Interviewer: The target is a cohesin domain-containing protein from an uncultured Gemmatimonadota bacterium, possibly just one domain: MSITSFWHKTPRLRAARLLLAASVLALGACTDKGDSVAGIPRGAADGLYPQIVVSGAASTADLKLSLLRKPAGVMLGSYQGELSYDPAVLTLEQSSLPAGVEGVVNDEVAGKVRFVASAVEGVGEVPLLSIRFARRGAVDSKSFAVSFEEVSAAEDFTDLTPLVYGGAPAVSVTSR

The starting binder is a nanobody, numbered sequentially along its chain: EVQLVESGGGLVQAGGSLRLSCVASGITLSHRLFAWYRQPPGNERDWVATILHKGTLDADSVKGRFTVSRDNAKNTLYLQMNSLEPEDTATYYCWDFKNKIWGQGTLVTVSS

Predicted complex (target, then binder):
Amino acid sequence: MSITSFWHKTPRLRAARLLLAASVLALGACTDKGDSVAGIPRGAADGLYPQIVVSGAASTADLKLSLLRKPAGVMLGSYQGELSYDPAVLTLEQSSLPAGVEGVVNDEVAGKVRFVASAVEGVGEVPLLSIRFARRGAVDSKSFAVSFEEVSAAEDFTDLTPLVYGGAPAVSVTSR
Amino acid sequence: EVQLVESGGGLVQAGGSLRLSCVASGITLSHRLFAWYRQPPGNERDWVATILHKGTLDADSVKGRFTVSRDNAKNTLYLQMNSLEPEDTATYYCWDFKNKIWGQGTLVTVSS
Repeated sequence: MSITSFWHKTPRLRAARLLLAASVLALGACTDKGDSVAGIPRGAADGLYPQIVVSGAASTADLKLSLLRKPAGVMLGSYQGELSYDPAVLTLEQSSLPAGVEGVVNDEVAGKVRFVASAVEGVGEVPLLSIRFARRGAVDSKSFAVSFEEVSAAEDFTDLTPLVYGGAPAVSVTSR
Repeated sequence: EVQLVESGGGLVQAGGSLRLSCVASGITLSHRLFAWYRQPPGNERDWVATILHKGTLDADSVKGRFTVSRDNAKNTLYLQMNSLEPEDTATYYCWDFKNKIWGQGTLVTVSS
């Protein structure tokens, strides 16, 4: 790597690229059973609810981490957290932040993915972190955990961290 | 225009401490994502630590030894470096993720 171009490079960090993205839906609705509320406990208070959705095949797993809003419509300006996964059965291959988000993903330690991100114009209900794994064994809801250290609103930077649900995240694992 | 100016570097013995400063002008630090990077002589620039509002994230090589912080009233980022090792010798830069601006850097030399 050239030392003369230090102003452009952060290859070891896999930092999210700054690319202006419309806040248009990237994913449509839940396509299967109307389980859109499955990530939010019945009767839950207003707040932010972590959701992990894992899909893939026998040798791969694709993870998407989201924060579900109750009520809907809250735009996030920043977030920081840690995702844990079982390194005995999963090897991280790639991780990324969504388009339009600046930040760092530190995946140097097997079994942990730590991330910090900011989007002044806000992040809607799109995944906050995406990970591709090579899969060596069975995965289930106990293979993953997540916690958030800091979350703020987009416009006024109100600290939303206290509103993040502290219990186990909703984990959905779909194998094909 | 937007500028970041690092200071506080110097020569220090292994085991010693230094505090680096990065003063920002033309922007407000609060609620923005900033980082410290370092470039060892003849090597690529390596990520050291990132700070958001309160939360921080550190590279494993400096975990427990370096602390990043900010003082929004002074528009200044800090890097407190303790238990310095010769491998920490580098030019240290602060980085603004939004504007993609580096400071000019401040040299830290850790002697054995």

What is the site like?

Designer: It is mostly strands, with the target's hydrophobic V104 and V116, loop residue F157, and acids including E102, E150 and D159. All three binder CDRs and some framework residues meet it. Every structure and binding effect here is a computational prediction, not a measurement.

Interviewer: Does K98R in the binder's CDR3 strengthen predicted binding?

Designer: Yes, it does. Both side chains lie against the target's V120 and both are positive, so the contacts don't explain the gain. This variant becomes the running best.

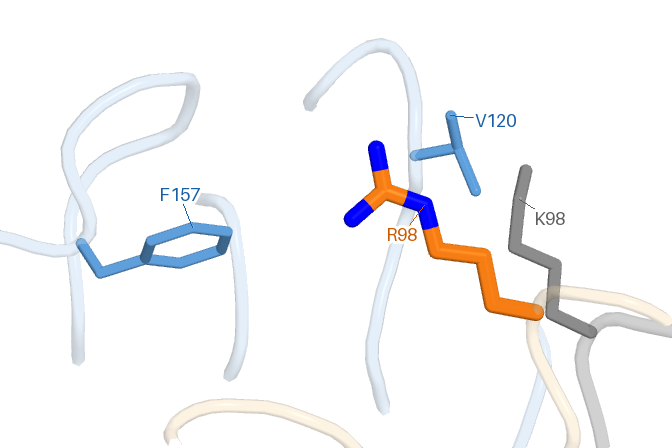
K98R near target V120 and F157, with the old side chain gray, the new one orange and target residues blue. Dashes in these pictures mark polar contacts in a single prediction; the discussion ignores those that don't recur across predictions.

Interviewer: Weaker or stronger: the binder with L33P in CDR1?

Designer: Much weaker, as predicted. Leucine covers the target's V116, A117 and S118, while the variant has no reliable placement. Proline probably loses that reach and constrains the backbone.

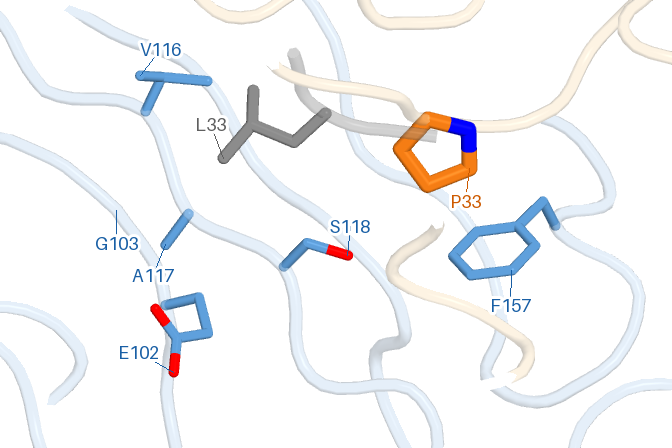
L33P near target V116, A117 and S118.

Interviewer: After L57P/F97Y, does the binder bind more or less avidly?

Designer: Far less avidly, the prediction says. L57 in CDR2 rests on the target's N106, R114, F115 and V116, and F97 in CDR3 on E102, G103 and V104. With both hydrophobic contacts altered, the pose is uncertain and blame can't be divided.

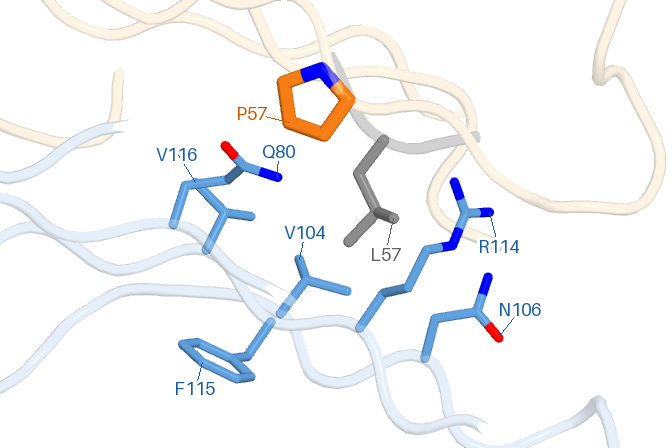
L57P near target N106, R114, F115 and V116.

Interviewer: Does A59V in CDR2 strengthen binding?

Designer: No, predicted binding stays about the same. Either residue only grazes the target's N106 and E108, so the extra bulk apparently adds little. Alanine stays.

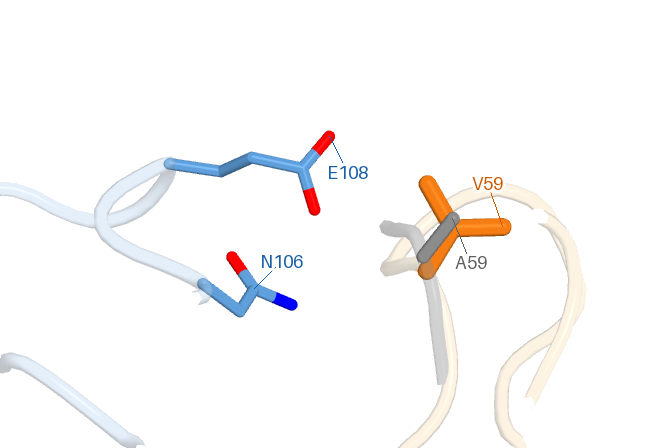
A59V near target N106 and E108.

Interviewer: Weaker or stronger with L33A/K54R?

Designer: Much weaker, by computation, with no trustworthy pose. Alanine is probably too short to replace leucine against the target's V116. K54 in CDR2 has a backbone hydrogen bond to the target's E150, and arginine's separate effect can't be read here.

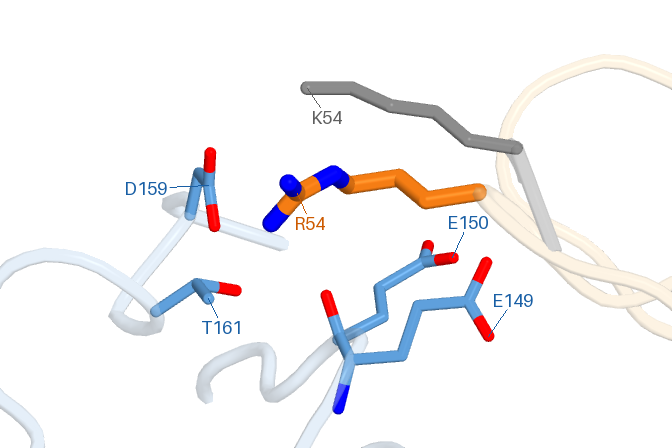
K54R laid onto the earlier design's pose, near target E149, E150 and D159.

Interviewer: After F97Y alone, more or less avid?

Designer: Less avid, in the prediction. Tyrosine keeps the target's E102 and G103 but loses V104, and the binder's H53 and G55 lose backbone hydrogen bonds to E150. The added hydroxyl may shift how the whole binder sits. The drop is smaller than with L57P/F97Y, suggesting that proline adds harm.

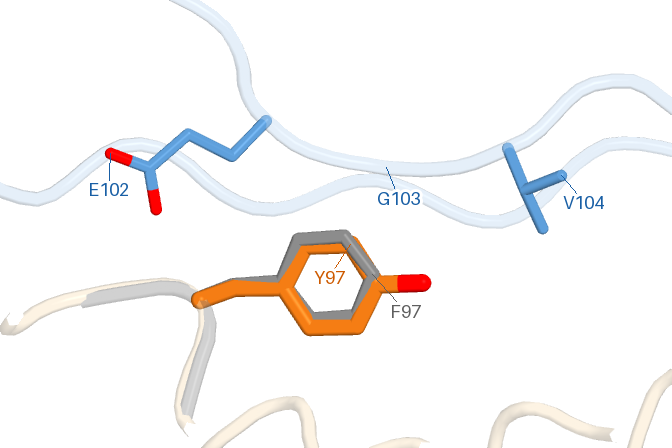
F97Y near target E102, G103 and V104.

Interviewer: Does L33D/L57Y strengthen binding?

Designer: No, predicted binding gets far weaker, and no dependable pose emerges. Both leucines touch the target's V116. Aspartate would bring charge to that nonpolar spot and tyrosine might crowd it, so either could be responsible.

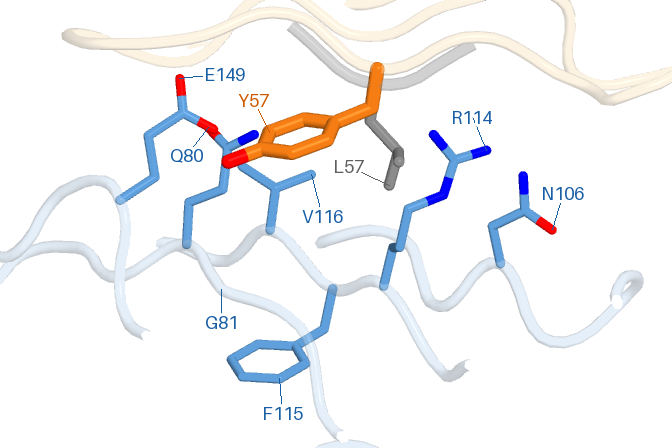
L57Y laid onto the earlier design's pose, near target R114, F115 and V116.

Interviewer: Weaker or stronger with T50L/F97N?

Designer: Predicted to be much weaker, with the placement unresolved. T50 in CDR2 touches the target's V116, where leucine may be too bulky. Asparagine also replaces the ring against the target's V104 with a small polar group. Neither effect is isolated.

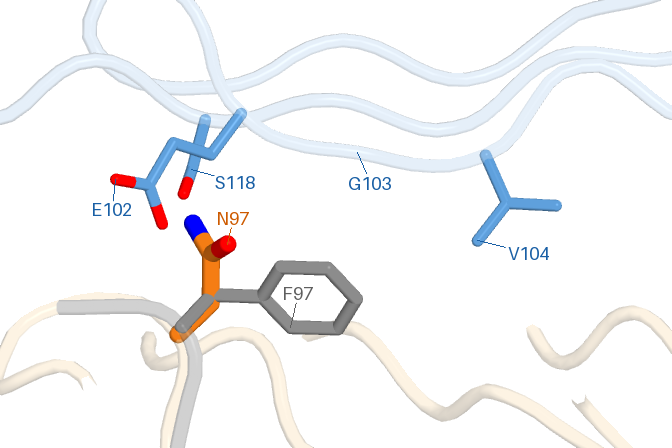
F97N laid onto the earlier design's pose, near target E102, G103 and V104.

Interviewer: After S30K/K54R, more or less avid?

Designer: More avid, the model suggests. Position 30 in CDR1 makes no steady contact either way. R54 trades lysine's backbone bond to the target's E150 for a hydrogen bond to E149's backbone and a salt bridge with D159. The binder's H53 now bonds to E150 through its side chain and rests against E150 and F157.

Arginine plausibly suits this acidic patch, though K30 may contribute. The result also points to L33A as the trouble in L33A/K54R. Both substitutions join K98R in the running best.

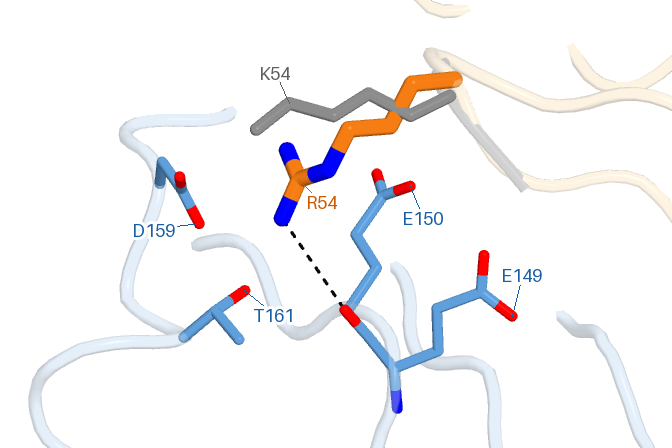
K54R near target E149, E150 and D159.

Interviewer: Does H31R/L33A in CDR1 strengthen binding?

Designer: No, computed binding falls sharply and the pose is unreliable. The substitutions remove histidine's ring from the target's F157 and shorten the side chain at V116. L33A is a suspect again, but H31R could matter too.

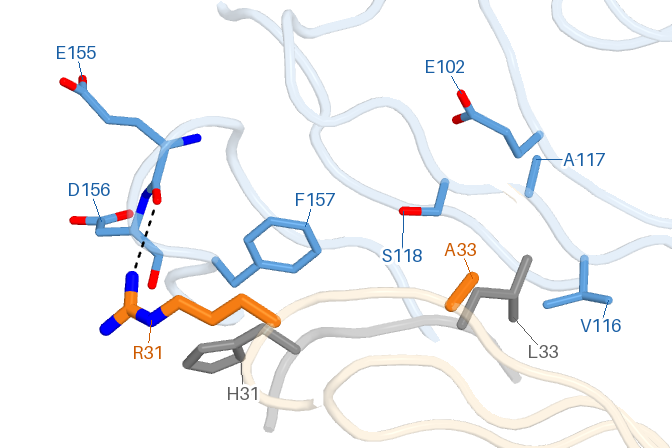
H31R/L33A near target V116, S118 and F157.

Interviewer: Weaker or stronger with L52Y in CDR2?

Designer: Far weaker, as modelled. Leucine touches the target's S78, V116 and E150. Tyrosine gains hydrogen bonds to S78 and S152 but leaves V116, and the binder's H53 loses the target's F157. The new polar bonds apparently can't repay the lost hydrophobic fit.

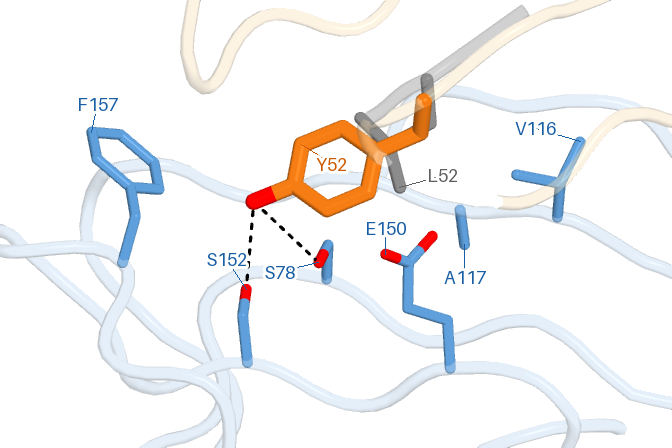
L52Y near target S78, V116, E150 and S152.

Interviewer: After T56E/L57I in CDR2, more or less avid?

Designer: Apparently neither; predicted binding looks unchanged. Position 56's backbone hydrogen bond moves from the target's Q80 to R114. Isoleucine keeps R114, F115 and V116 but loses N106, while the binder's T50 gains the target's V104. These trades may cancel, and the running best stands.

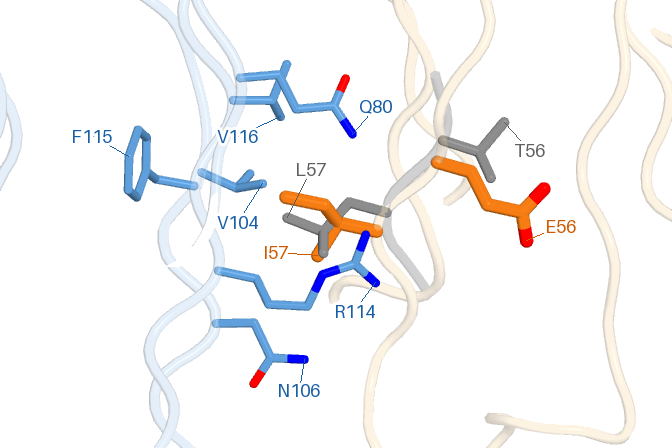
T56E/L57I near target Q80, N106, R114 and V116.

Interviewer: Does H53Y/D58Y in CDR2 strengthen binding?

Designer: No, it is predicted to weaken. Y53 still touches the target's E150 but bonds to it only through backbone, and loses F157. Y58 keeps the backbone bond to the target's N106, though the binder's L57 loses that residue. Giving up histidine's contacts is a plausible cause, but D58Y may share it.

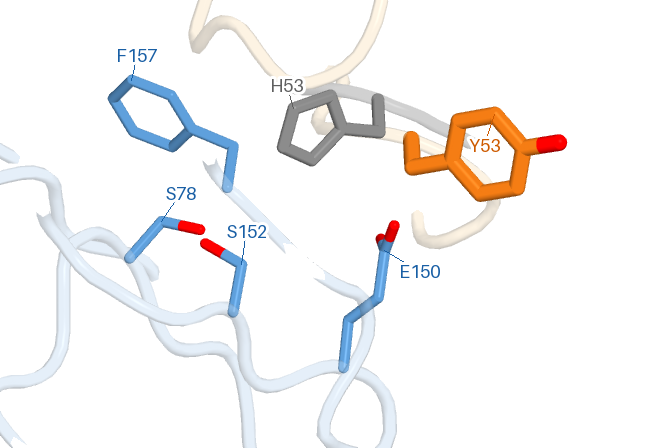
H53Y near target E150 and F157.

Interviewer: Weaker or stronger with H31R/L33I?

Designer: Much weaker in the prediction, without a credible pose. Isoleucine stays hydrophobic, but branches nearer the backbone and may fit the target's V116 to S118 poorly. Arginine replacing the ring at F157 could equally explain it.

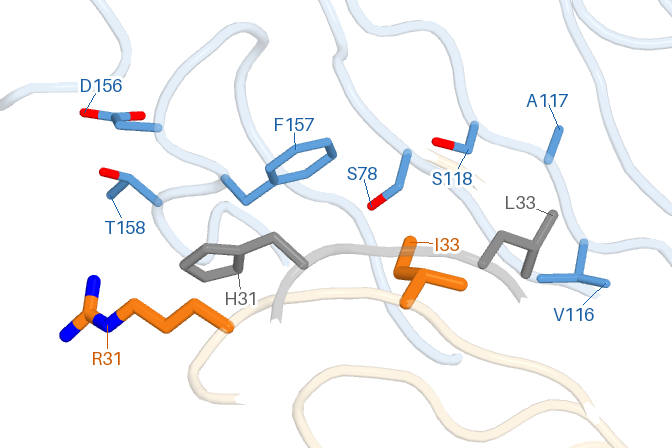
H31R/L33I near target V116, S118 and F157.

Interviewer: After L52D/R54K, more or less avid?

Designer: Far less avid, by computation. D52 still touches the target's V116 but puts negative charge beside E150. K54 keeps the D159 salt bridge and touches E150, losing the E149 bond, while the binder's H53 gains a bond to the target's S152. Repulsion probably matters, though the return to lysine may also cost something.

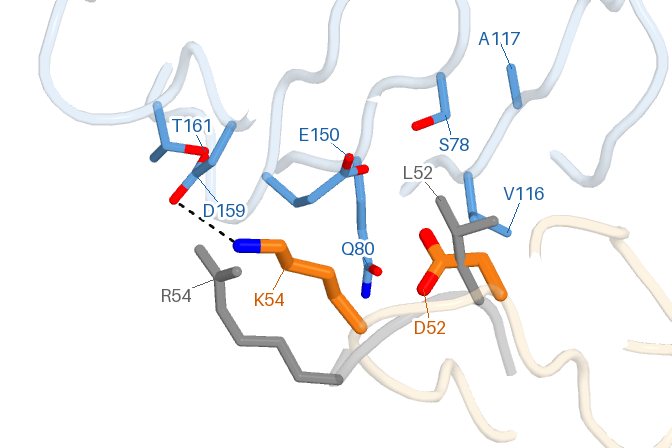
L52D/R54K near target V116, E150 and D159.

Interviewer: Does H53F/L57I strengthen binding?

Designer: No, modelled binding gets weaker. F53 has only a backbone bond to the target's E150, losing histidine's side-chain contacts there and at F157. I57 trades the target's N106 for Q80, and the binder's R54 gains a salt bridge with E150. Since L57I is tolerated alongside T56E, H53F is the likelier cause.

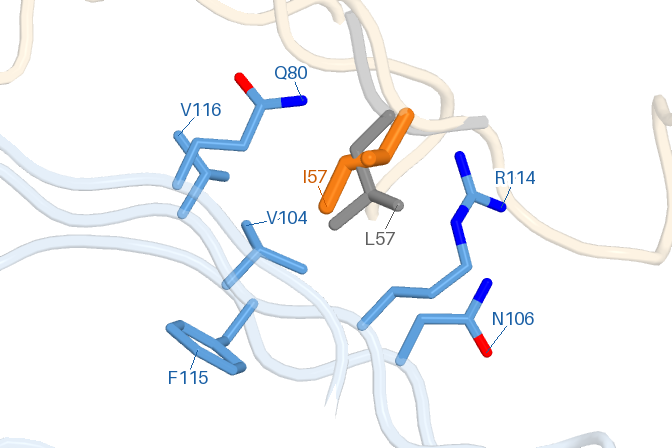
L57I near target Q80, R114, F115 and V116.

Interviewer: Weaker or stronger with H31R/F97S?

Designer: Much weaker, the prediction indicates, and the pose is undetermined. Two rings go at once, one from the target's F157 and one from E102 to V104. Serine could cover little of that strand, but neither substitution is isolated.

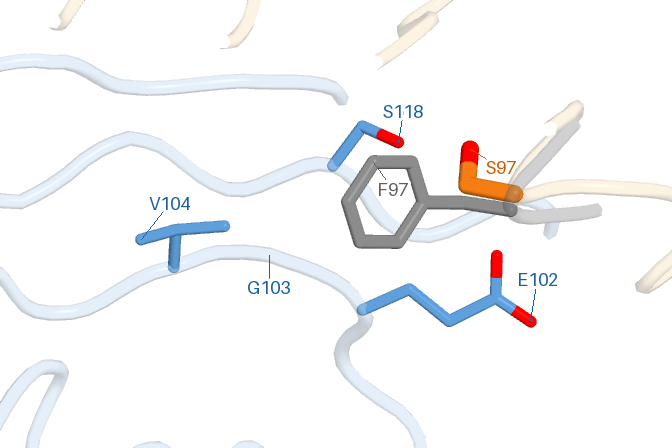
F97S laid onto the earlier design's pose, near target E102, G103 and V104.

Interviewer: After F97M, more or less avid?

Designer: Far less avid, as computed. Methionine keeps the target's G103 and V104 but loses E102. Hydrophobicity alone seems insufficient: taken with F97Y, this suggests the strand suits a flat ring without a hydroxyl.

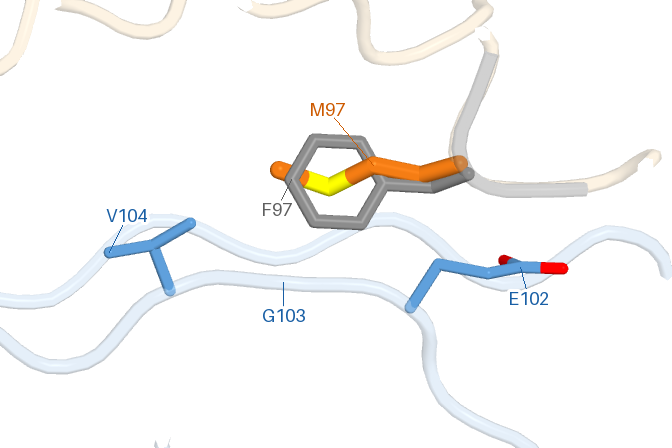
F97M near target E102, G103 and V104, with the old binder laid onto the new pose.

Interviewer: Which design is best overall?

Designer: The one carrying S30K/K54R/K98R, predicted to bind far better than the start, with moderate confidence in its interface. Its sequence is: EVQLVESGGGLVQAGGSLRLSCVASGITLKHRLFAWYRQPPGNERDWVATILHRGTLDADSVKGRFTVSRDNAKNTLYLQMNSLEPEDTATYYCWDFRNKIWGQGTLVTVSS

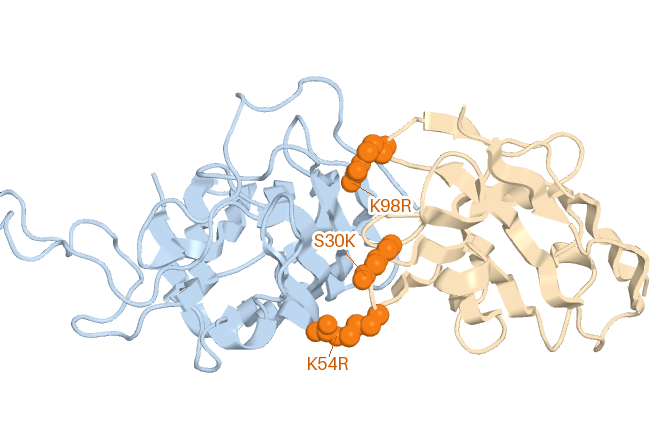
The final complex, target pale blue and binder pale orange, with side chains that differ from the start as orange spheres.

Interviewer: What does this target want from a binder?

Designer: The predictions favor a hydrophobic center: the binder's L33, L52 and L57 around the target's V116, and F97 across E102 to V104. Single substitutions support leucine at 33 and 52 and phenylalanine at 97, while 57 appears to tolerate isoleucine. The binder's W47 and T50 also contribute contacts, but aren't tested individually.

Around that center, they favor H53 meeting the target's E150 and F157, R54 reaching E149 and D159, and R98 beside V120. K30 comes along with R54, its own value unknown. H31 is worth keeping, though the evidence against arginine there comes only from pairs.

They disfavor proline, charge or much smaller side chains in the center, an acid beside the target's E150, and trading hydrophobic fit for extra hydrogen bonds.